# Designing a minibinder for a cyanobacterial DUF1823 protein

The target is a DUF1823 domain-containing protein from Cyanophyceae.

Target sequence: MAEITENSLPPLNKATLWGIIRQEISDEVVNALIAYYLGYRCNGDRQGWDLSSVEPSWAQEYPEPPNFIENRPPTVKLTRSIPAENKQLLKEQLGFTGYRIGEFTPRHTRRATAVNWLLSYMVIHGIPLT

The binder is a helical miniprotein of 83 residues.

Starting sequence: SLDDKVLEQEDKFQYYVFIFRILLKKIEDSNSKEIKKEIFKYMLEIFKKIEKIYLKYKKYSPIIGNPYEDAKEIVEKYEKELN

Predicted complex (target, then binder):
Amino acid sequence: MAEITENSLPPLNKATLWGIIRQEISDEVVNALIAYYLGYRCNGDRQGWDLSSVEPSWAQEYPEPPNFIENRPPTVKLTRSIPAENKQLLKEQLGFTGYRIGEFTPRHTRRATAVNWLLSYMVIHGIPLT
Amino acid sequence: SLDDKVLEQEDKFQYYVFIFRILLKKIEDSNSKEIKKEIFKYMLEIFKKIEKIYLKYKKYSPIIGNPYEDAKEIVEKYEKELN
Repeated sequence: MAEITENSLPPLNKATLWGIIRQEISDEVVNALIAYYLGYRCNGDRQGWDLSSVEPSWAQEYPEPPNFIENRPPTVKLTRSIPAENKQLLKEQLGFTGYRIGEFTPRHTRRATAVNWLLSYMVIHGIPLT
Repeated sequence: SLDDKVLEQEDKFQYYVFIFRILLKKIEDSNSKEIKKEIFKYMLEIFKKIEKIYLKYKKYSPIIGNPYEDAKEIVEKYEKELN
């Protein structure tokens, strides 16, 4: 897993979000971004994760940050956590209307879900999209 | 719940798009018009499933989108070519 600190992660902006959609940003960095904003933190030098800021249902099911790109169950949990009014932020804020049929794969759609979740996080916490 | 129903439909949409892509490769690789017509019958059936999901659920999902438009264009192309 990429180091989960604010200084080690790309900023939440349009360039980062498009980089995720276009597969320019690695799975490791995408997973680290989501885990960071879910509240996962490194536990000092080693031995597990600091889950004190992670919502209990996430911490209980995933005591370590899951792989949101390779595994469907954590992506389903992300999707369920997106409020109904935020389900269309990819289209509304980035103009992304979906992958072309030749690029429509589980890995791509999970990256799209990850970006929609990050946009939803930004809306909920008043973080402007720059 | 609506969220659970949408998740179910997203899975079906992804599955049908995957099948459509397999059928598309088979029709593109075929040299026989009769074989292409047979493949196209299945492609059209799968397309109708994709379309039904798209029209009903597209506003509830960031995933249910552009593959429908691509599939529609492909179906229209082969409809003209084979019929």

The target site combines helical surfaces, bearing Arg72, Arg80, Lys87 and Arg110, with a loop running from Phe96 to Thr105. The binder meets it mainly through its first and third helices. All structures and outcomes here come from prediction, not from experiment. Each round is compared with the parent, the best design up to that point.

## The target loop and its flanks

Round 1 makes Ile64Phe + Pro67Ala, and computed binding goes up. Binder Ala67 keeps proline's contacts with target Ile101 and Phe104 and gains a backbone hydrogen bond to target Tyr99. Proline has no amide hydrogen to donate, which may explain the difference. Binder Phe64 only grazes target Thr97, though its share of the gain cannot be separated. Both substitutions enter the parent.

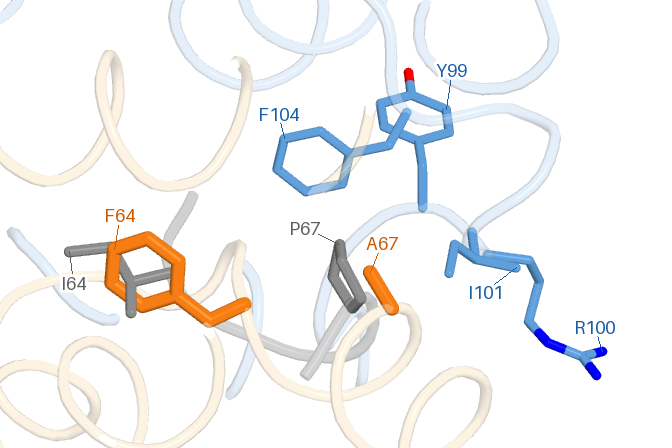
Pro67Ala + Ile64Phe beside target Tyr99, Ile101 and Phe104, with old side chains gray, new ones orange and target residues blue. Only one of the repeated predictions is pictured each time, with dashes for its possible hydrogen bonds; the text follows the consensus of the predictions, so the two can differ.

In round 2, Gln14Ala + Pro62Phe + Ile63Leu sends computed binding up. Binder Pro62 packed only against target Leu90, whereas the broad phenylalanine ring also reaches Gln88, Lys91 and Phe96 through Gly98. Binder Leu63 shifts from target Phe104 to Phe96, Thr109 and Ala112. Binder Ala14 gives up a hydrogen bond to target Thr109 but nestles against Phe104, Thr105 and Pro106. Wider nonpolar packing is a plausible cause, and all three are kept.

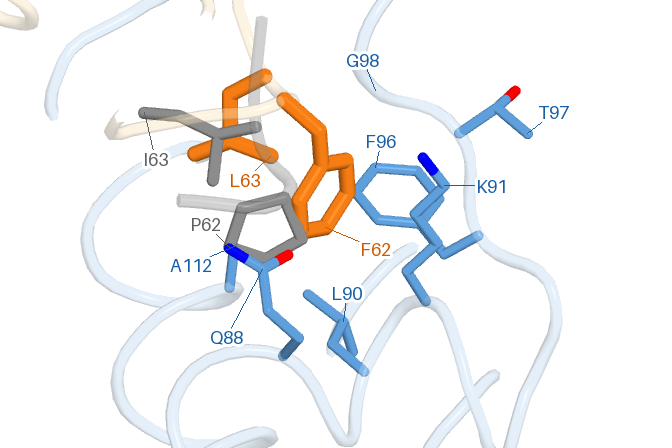
Pro62Phe + Ile63Leu with target Leu90, Lys91, Phe96 and Ala112.

Round 3 tries Glu10Trp + Phe13Leu + Phe20Gln, and computed binding goes down sharply. In the parent, these positions touch target Thr109, Phe104 and Ile101, respectively. The variant cannot be placed reliably on the target, so no new contacts explain the drop. The parent stays.

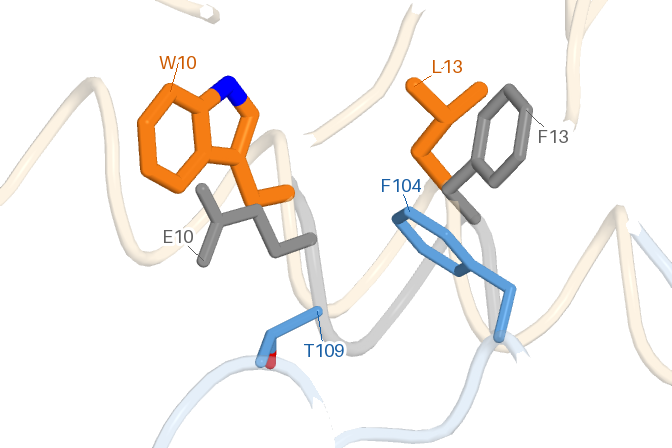
Glu10Trp + Phe13Leu near target Phe104 and Thr109.

With Ala14Asn + Phe62Pro + Ala67Thr in round 4, computed binding goes far down. Restoring proline shrinks the packing of binder position 62 to target Leu90, and binder Asn14 loses target Thr105 and Pro106. Binder Thr67 adds a hydrogen bond to the backbone of target Tyr99, but the lost packing probably outweighs it.

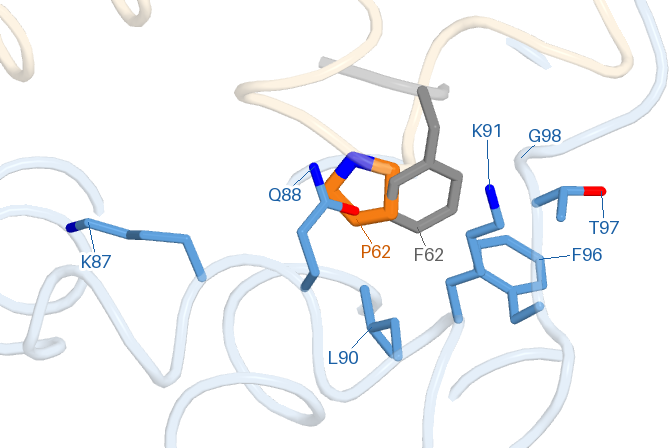
Phe62Pro beside target Leu90, Lys91 and Phe96.

Round 5, Phe13Leu + Ala14Leu, leaves computed binding about level. Binder Leu13 still meets target Phe104, and Leu14 keeps all of alanine's partners. Position 13 apparently need not be aromatic, and position 14 has room for more than a methyl group. A tie does not replace the parent.

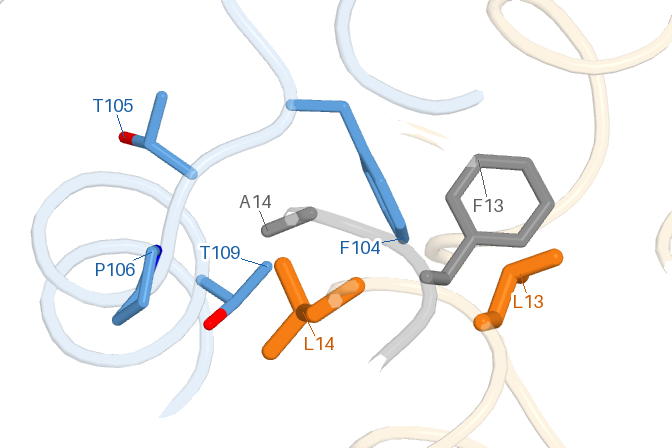
Ala14Leu + Phe13Leu against target Phe104, Thr105 and Pro106.

## The face of the binder's first helix

Round 6 brings Asp4Asn + Leu7Asn, and computed binding hardly moves. Both asparagines lie against target Val76, and Asn7 trades leucine's packing on target Thr79 for a hydrogen bond. This end of the interface seems to accept polar side chains.

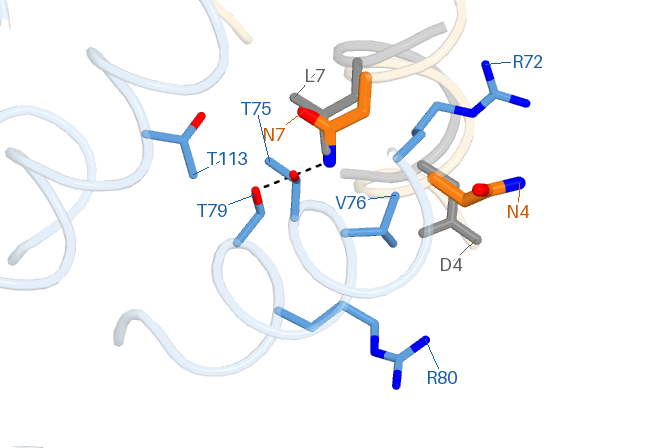
Leu7Asn + Asp4Asn near target Val76 and Thr79.

For Glu10Phe + Glu73Lys, round 7, computed binding goes up. Binder Phe10 rests on target Thr109 as glutamate did, but offers a nonpolar ring to the threonine's methyl group. Binder Leu7 and Glu8 gain contact with target Arg72. Binder position 73 has no lasting target contact before or after, although its charge reversal could act indirectly. Neither substitution is tested alone, and both carry forward.

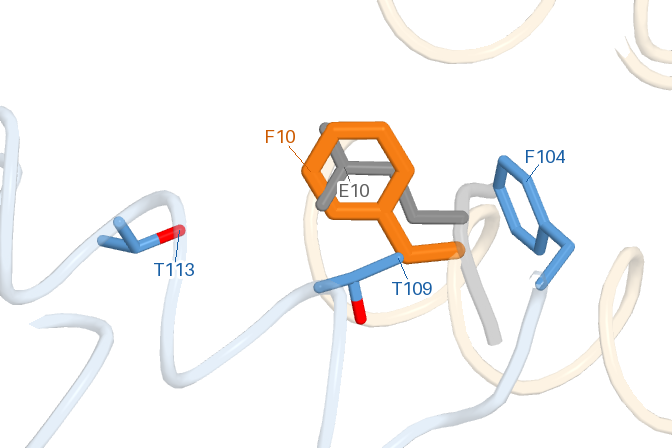
Glu10Phe beside target Phe104, Thr109 and Thr113.

Round 8 introduces Phe13Tyr + Phe20Met + Arg21Leu, and computed binding goes down steeply. Binder Tyr13 retains target Phe104, but Met20 merely brushes target Ile101, and Leu21 keeps Ile101 while losing Gly102. Thinner coverage of the loop is a possible cause.

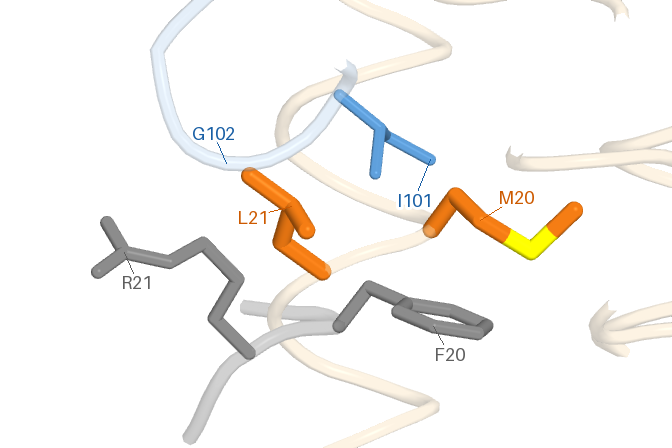
Arg21Leu + Phe20Met near target Ile101 and Gly102.

Under Phe10Ser + Asp11Glu in round 9, computed binding goes a long way down. Binder Glu11 preserves the salt bridges to target Arg72 and Arg110 but loses Pro106. The small, polar Ser10 scarcely reaches target Thr109. Since the charge pairs survive, lost packing is the likelier explanation.

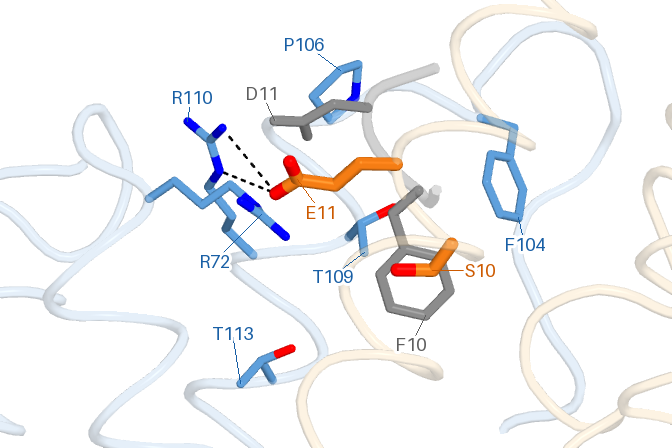
Asp11Glu + Phe10Ser among target Arg72, Pro106, Thr109 and Arg110.

## Contacts along the target loop

Round 10 pairs Phe20Ala + Phe64Met, and computed binding goes down heavily. Binder Ala20 is too short to reach target Ile101. Binder Phe64, which in this parent packs against target Phe104, gives way to a methionine that hardly meets it. Both exposed hydrophobic side chains thus lose a partner, and either loss could matter.

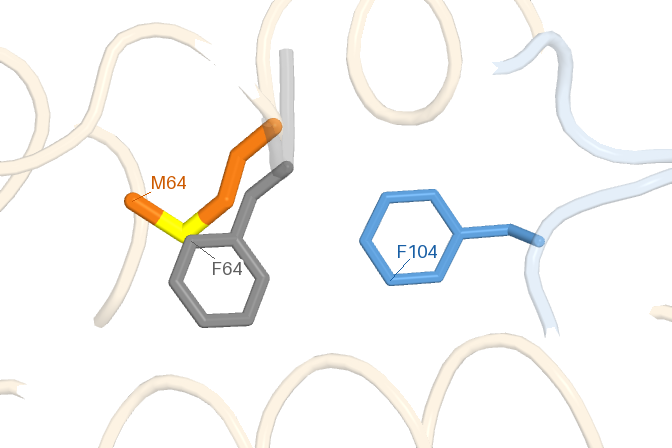
Phe64Met beside target Phe104.

In round 11, Asp4Tyr + Val17Phe + Phe62Ser takes computed binding far down. Binder Tyr4 gains a hydrogen bond to target Arg72, and Phe17 adds contact with target Phe104. Binder Ser62, however, cannot cover target Leu90, Lys91 and Phe96, and nearby binder residues 64, 66 and 67 also lose contacts. As in round 4, removing this ring is a reasonable suspect.

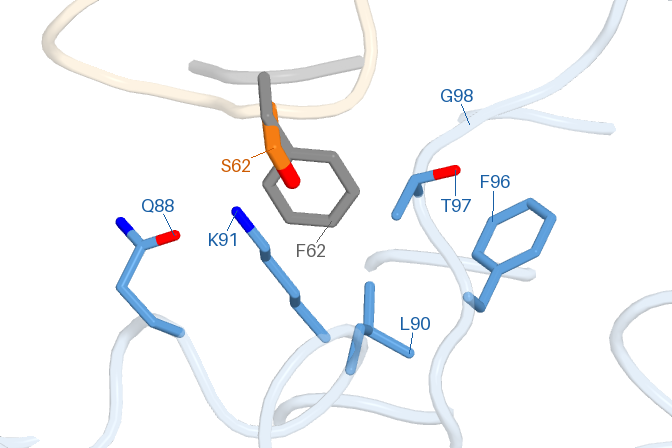
Phe62Ser facing target Leu90, Lys91, Phe96 and Thr97.

Round 12 tests Arg21Gln + Asn66Arg, with computed binding essentially unchanged. Binder Gln21 keeps target Ile101 and loses Gly102, so that loss alone seems unlikely to explain round 8. Binder Arg66 still hydrogen-bonds to target Thr97 and Gly98. Its added packing on target Tyr99 may offset repulsion from target Arg100.

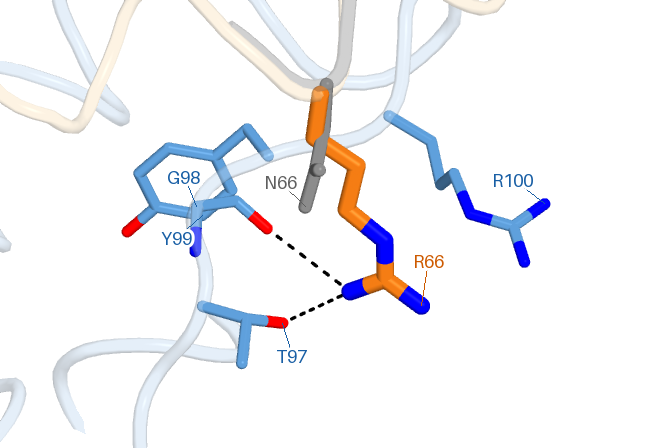
Asn66Arg along target Thr97, Gly98, Tyr99 and Arg100.

Round 13 is Glu8Gln + Ala14Lys + Asp70Ile, and computed binding goes down sharply. No dependable bound arrangement emerges, so only the parent's contacts offer clues. Binder Ile70 cannot reproduce aspartate's salt bridge to target Arg100 or its hydrogen bond to the Ile101 backbone. The other substitutions remove an acid and add a base opposite an already arginine-rich surface.

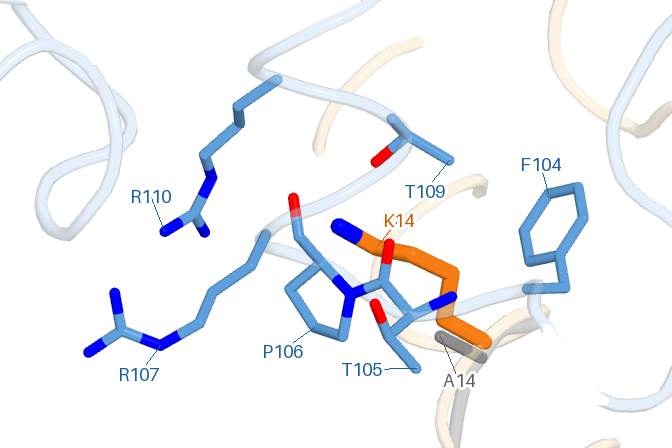
Ala14Lys, with the variant laid onto the parent's pose, near target Phe104, Pro106, Arg107 and Arg110.

After Asp4Gly + Val17Ile in round 14, computed binding holds roughly steady. Binder Ile17 packs against target Ile101 just as valine does, while Gly4 nearly lets go of target Val76. Together with round 6, this suggests that binder position 4 contributes little.

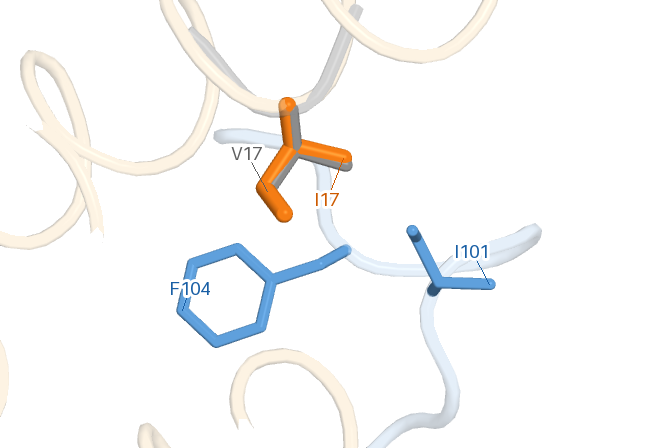
Val17Ile near target Ile101 and Phe104.

## The charged rim and neighboring packing

Round 15 applies Asp3Gly + Ala14Ile + Leu63Val, and computed binding goes down markedly. Binder Gly3 loses the salt bridge to target Lys87 and the packing on Thr79 and Arg80. The shorter Val63 leaves target Phe96, and Ile14 exchanges target Thr105 for Thr109. Leucine was tolerated at binder position 14, so size alone is an unlikely problem there. Isoleucine's branching near the backbone might be, but it is not tested separately.

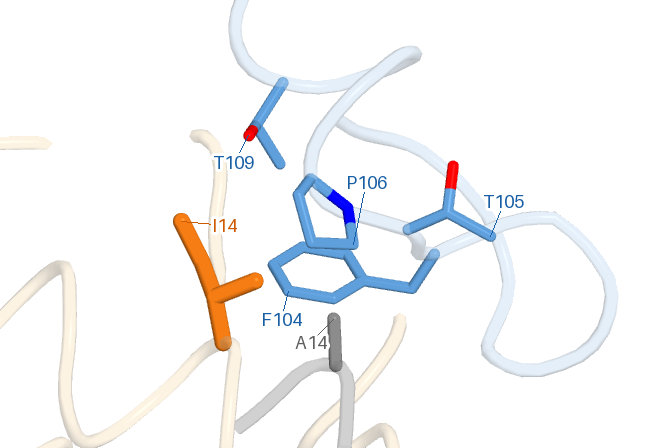
Ala14Ile beside target Phe104, Thr105, Pro106 and Thr109.

With Phe10Ile + Arg21Lys + Phe62His in round 16, computed binding goes well down. Binder Ile10 and Lys21 still reach target Thr109 and Ile101, respectively. Binder His62 retains target Leu90 and Lys91 but loses Phe96 and Thr97, and binder Asp3 loses its salt bridge. A smaller, more polar ring may be a poor stand-in for phenylalanine.

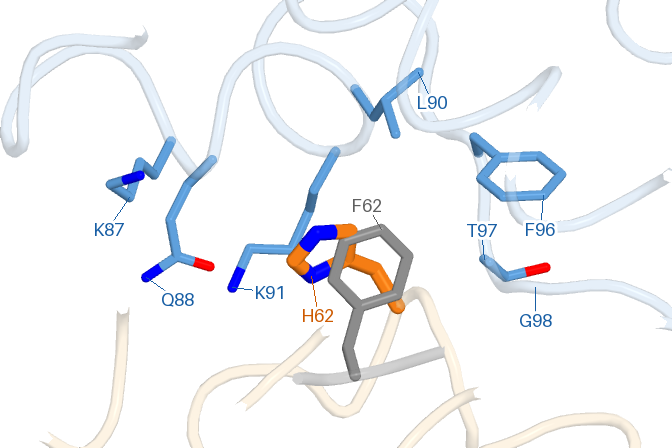
Phe62His near target Gln88, Leu90, Lys91 and Phe96.

Round 17 makes Asp11Val + Arg21Met + Asp70Glu, and computed binding goes down greatly. Binder Glu70 keeps aspartate's interactions, and Met21 stays on target Ile101. Binder Val11 forfeits the salt bridges to target Arg72 and Arg110, probably the main cost, although the backbone bond between binder Ala67 and target Tyr99 also disappears.

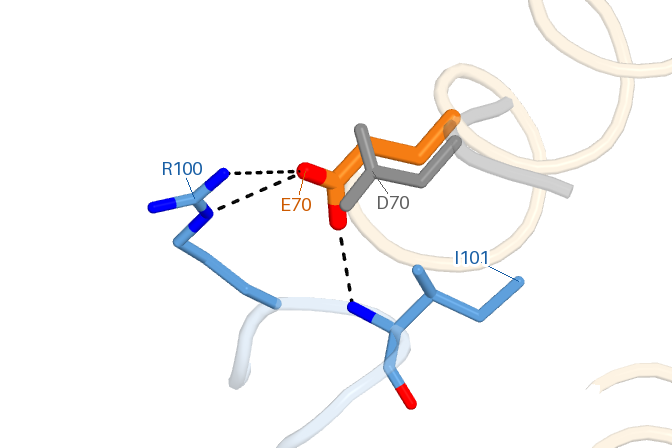
Asp70Glu beside target Arg100 and Ile101.

## What the site asks of a binder

The best design is the parent from round 7, carrying Glu10Phe + Gln14Ala + Pro62Phe + Ile63Leu + Ile64Phe + Pro67Ala + Glu73Lys. Its computed binding is far above that of the start, and its interface is predicted with confidence.

Final sequence: SLDDKVLEQFDKFAYYVFIFRILLKKIEDSNSKEIKKEIFKYMLEIFKKIEKIYLKYKKYSFLFGNAYEDAKKIVEKYEKELN

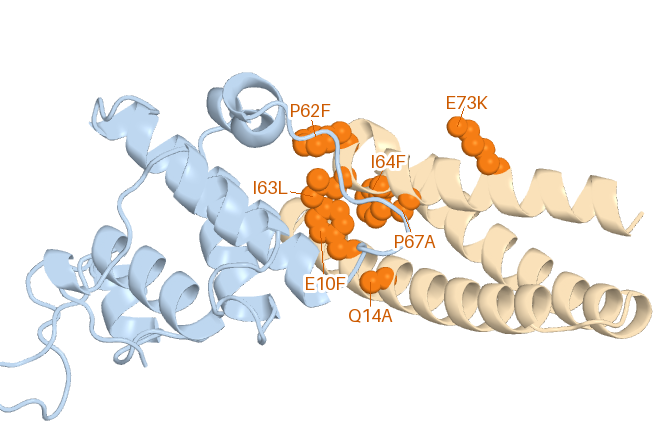
The final complex, with the target pale blue, the binder pale orange and side chains that differ from the start as orange spheres.

The predictions favor broad nonpolar coverage of the target loop and its flanks. Binder Phe62 and Leu63 cover the patch around target Leu90 and Phe96, Phe20 meets Ile101, Phe64 meets Phe104, and Phe10 meets Thr109. Alanine at binder position 67 lets the backbone pair with target Tyr99. Alanine or leucine suits binder position 14, phenylalanine or leucine position 13, and valine or isoleucine position 17.

Around this core, the predictions favor acids facing the target's bases: binder Asp3 with Lys87, Asp11 with Arg72 and Arg110, and Asp70 with Arg100. Binder positions 4, 7, 21 and 66 accept some variation. The changes to avoid are shrinking the phenylalanines at 10, 20, 62 and 64, making them polar, or removing those three acids. Because substitutions always came in groups, each single-position preference remains an inference.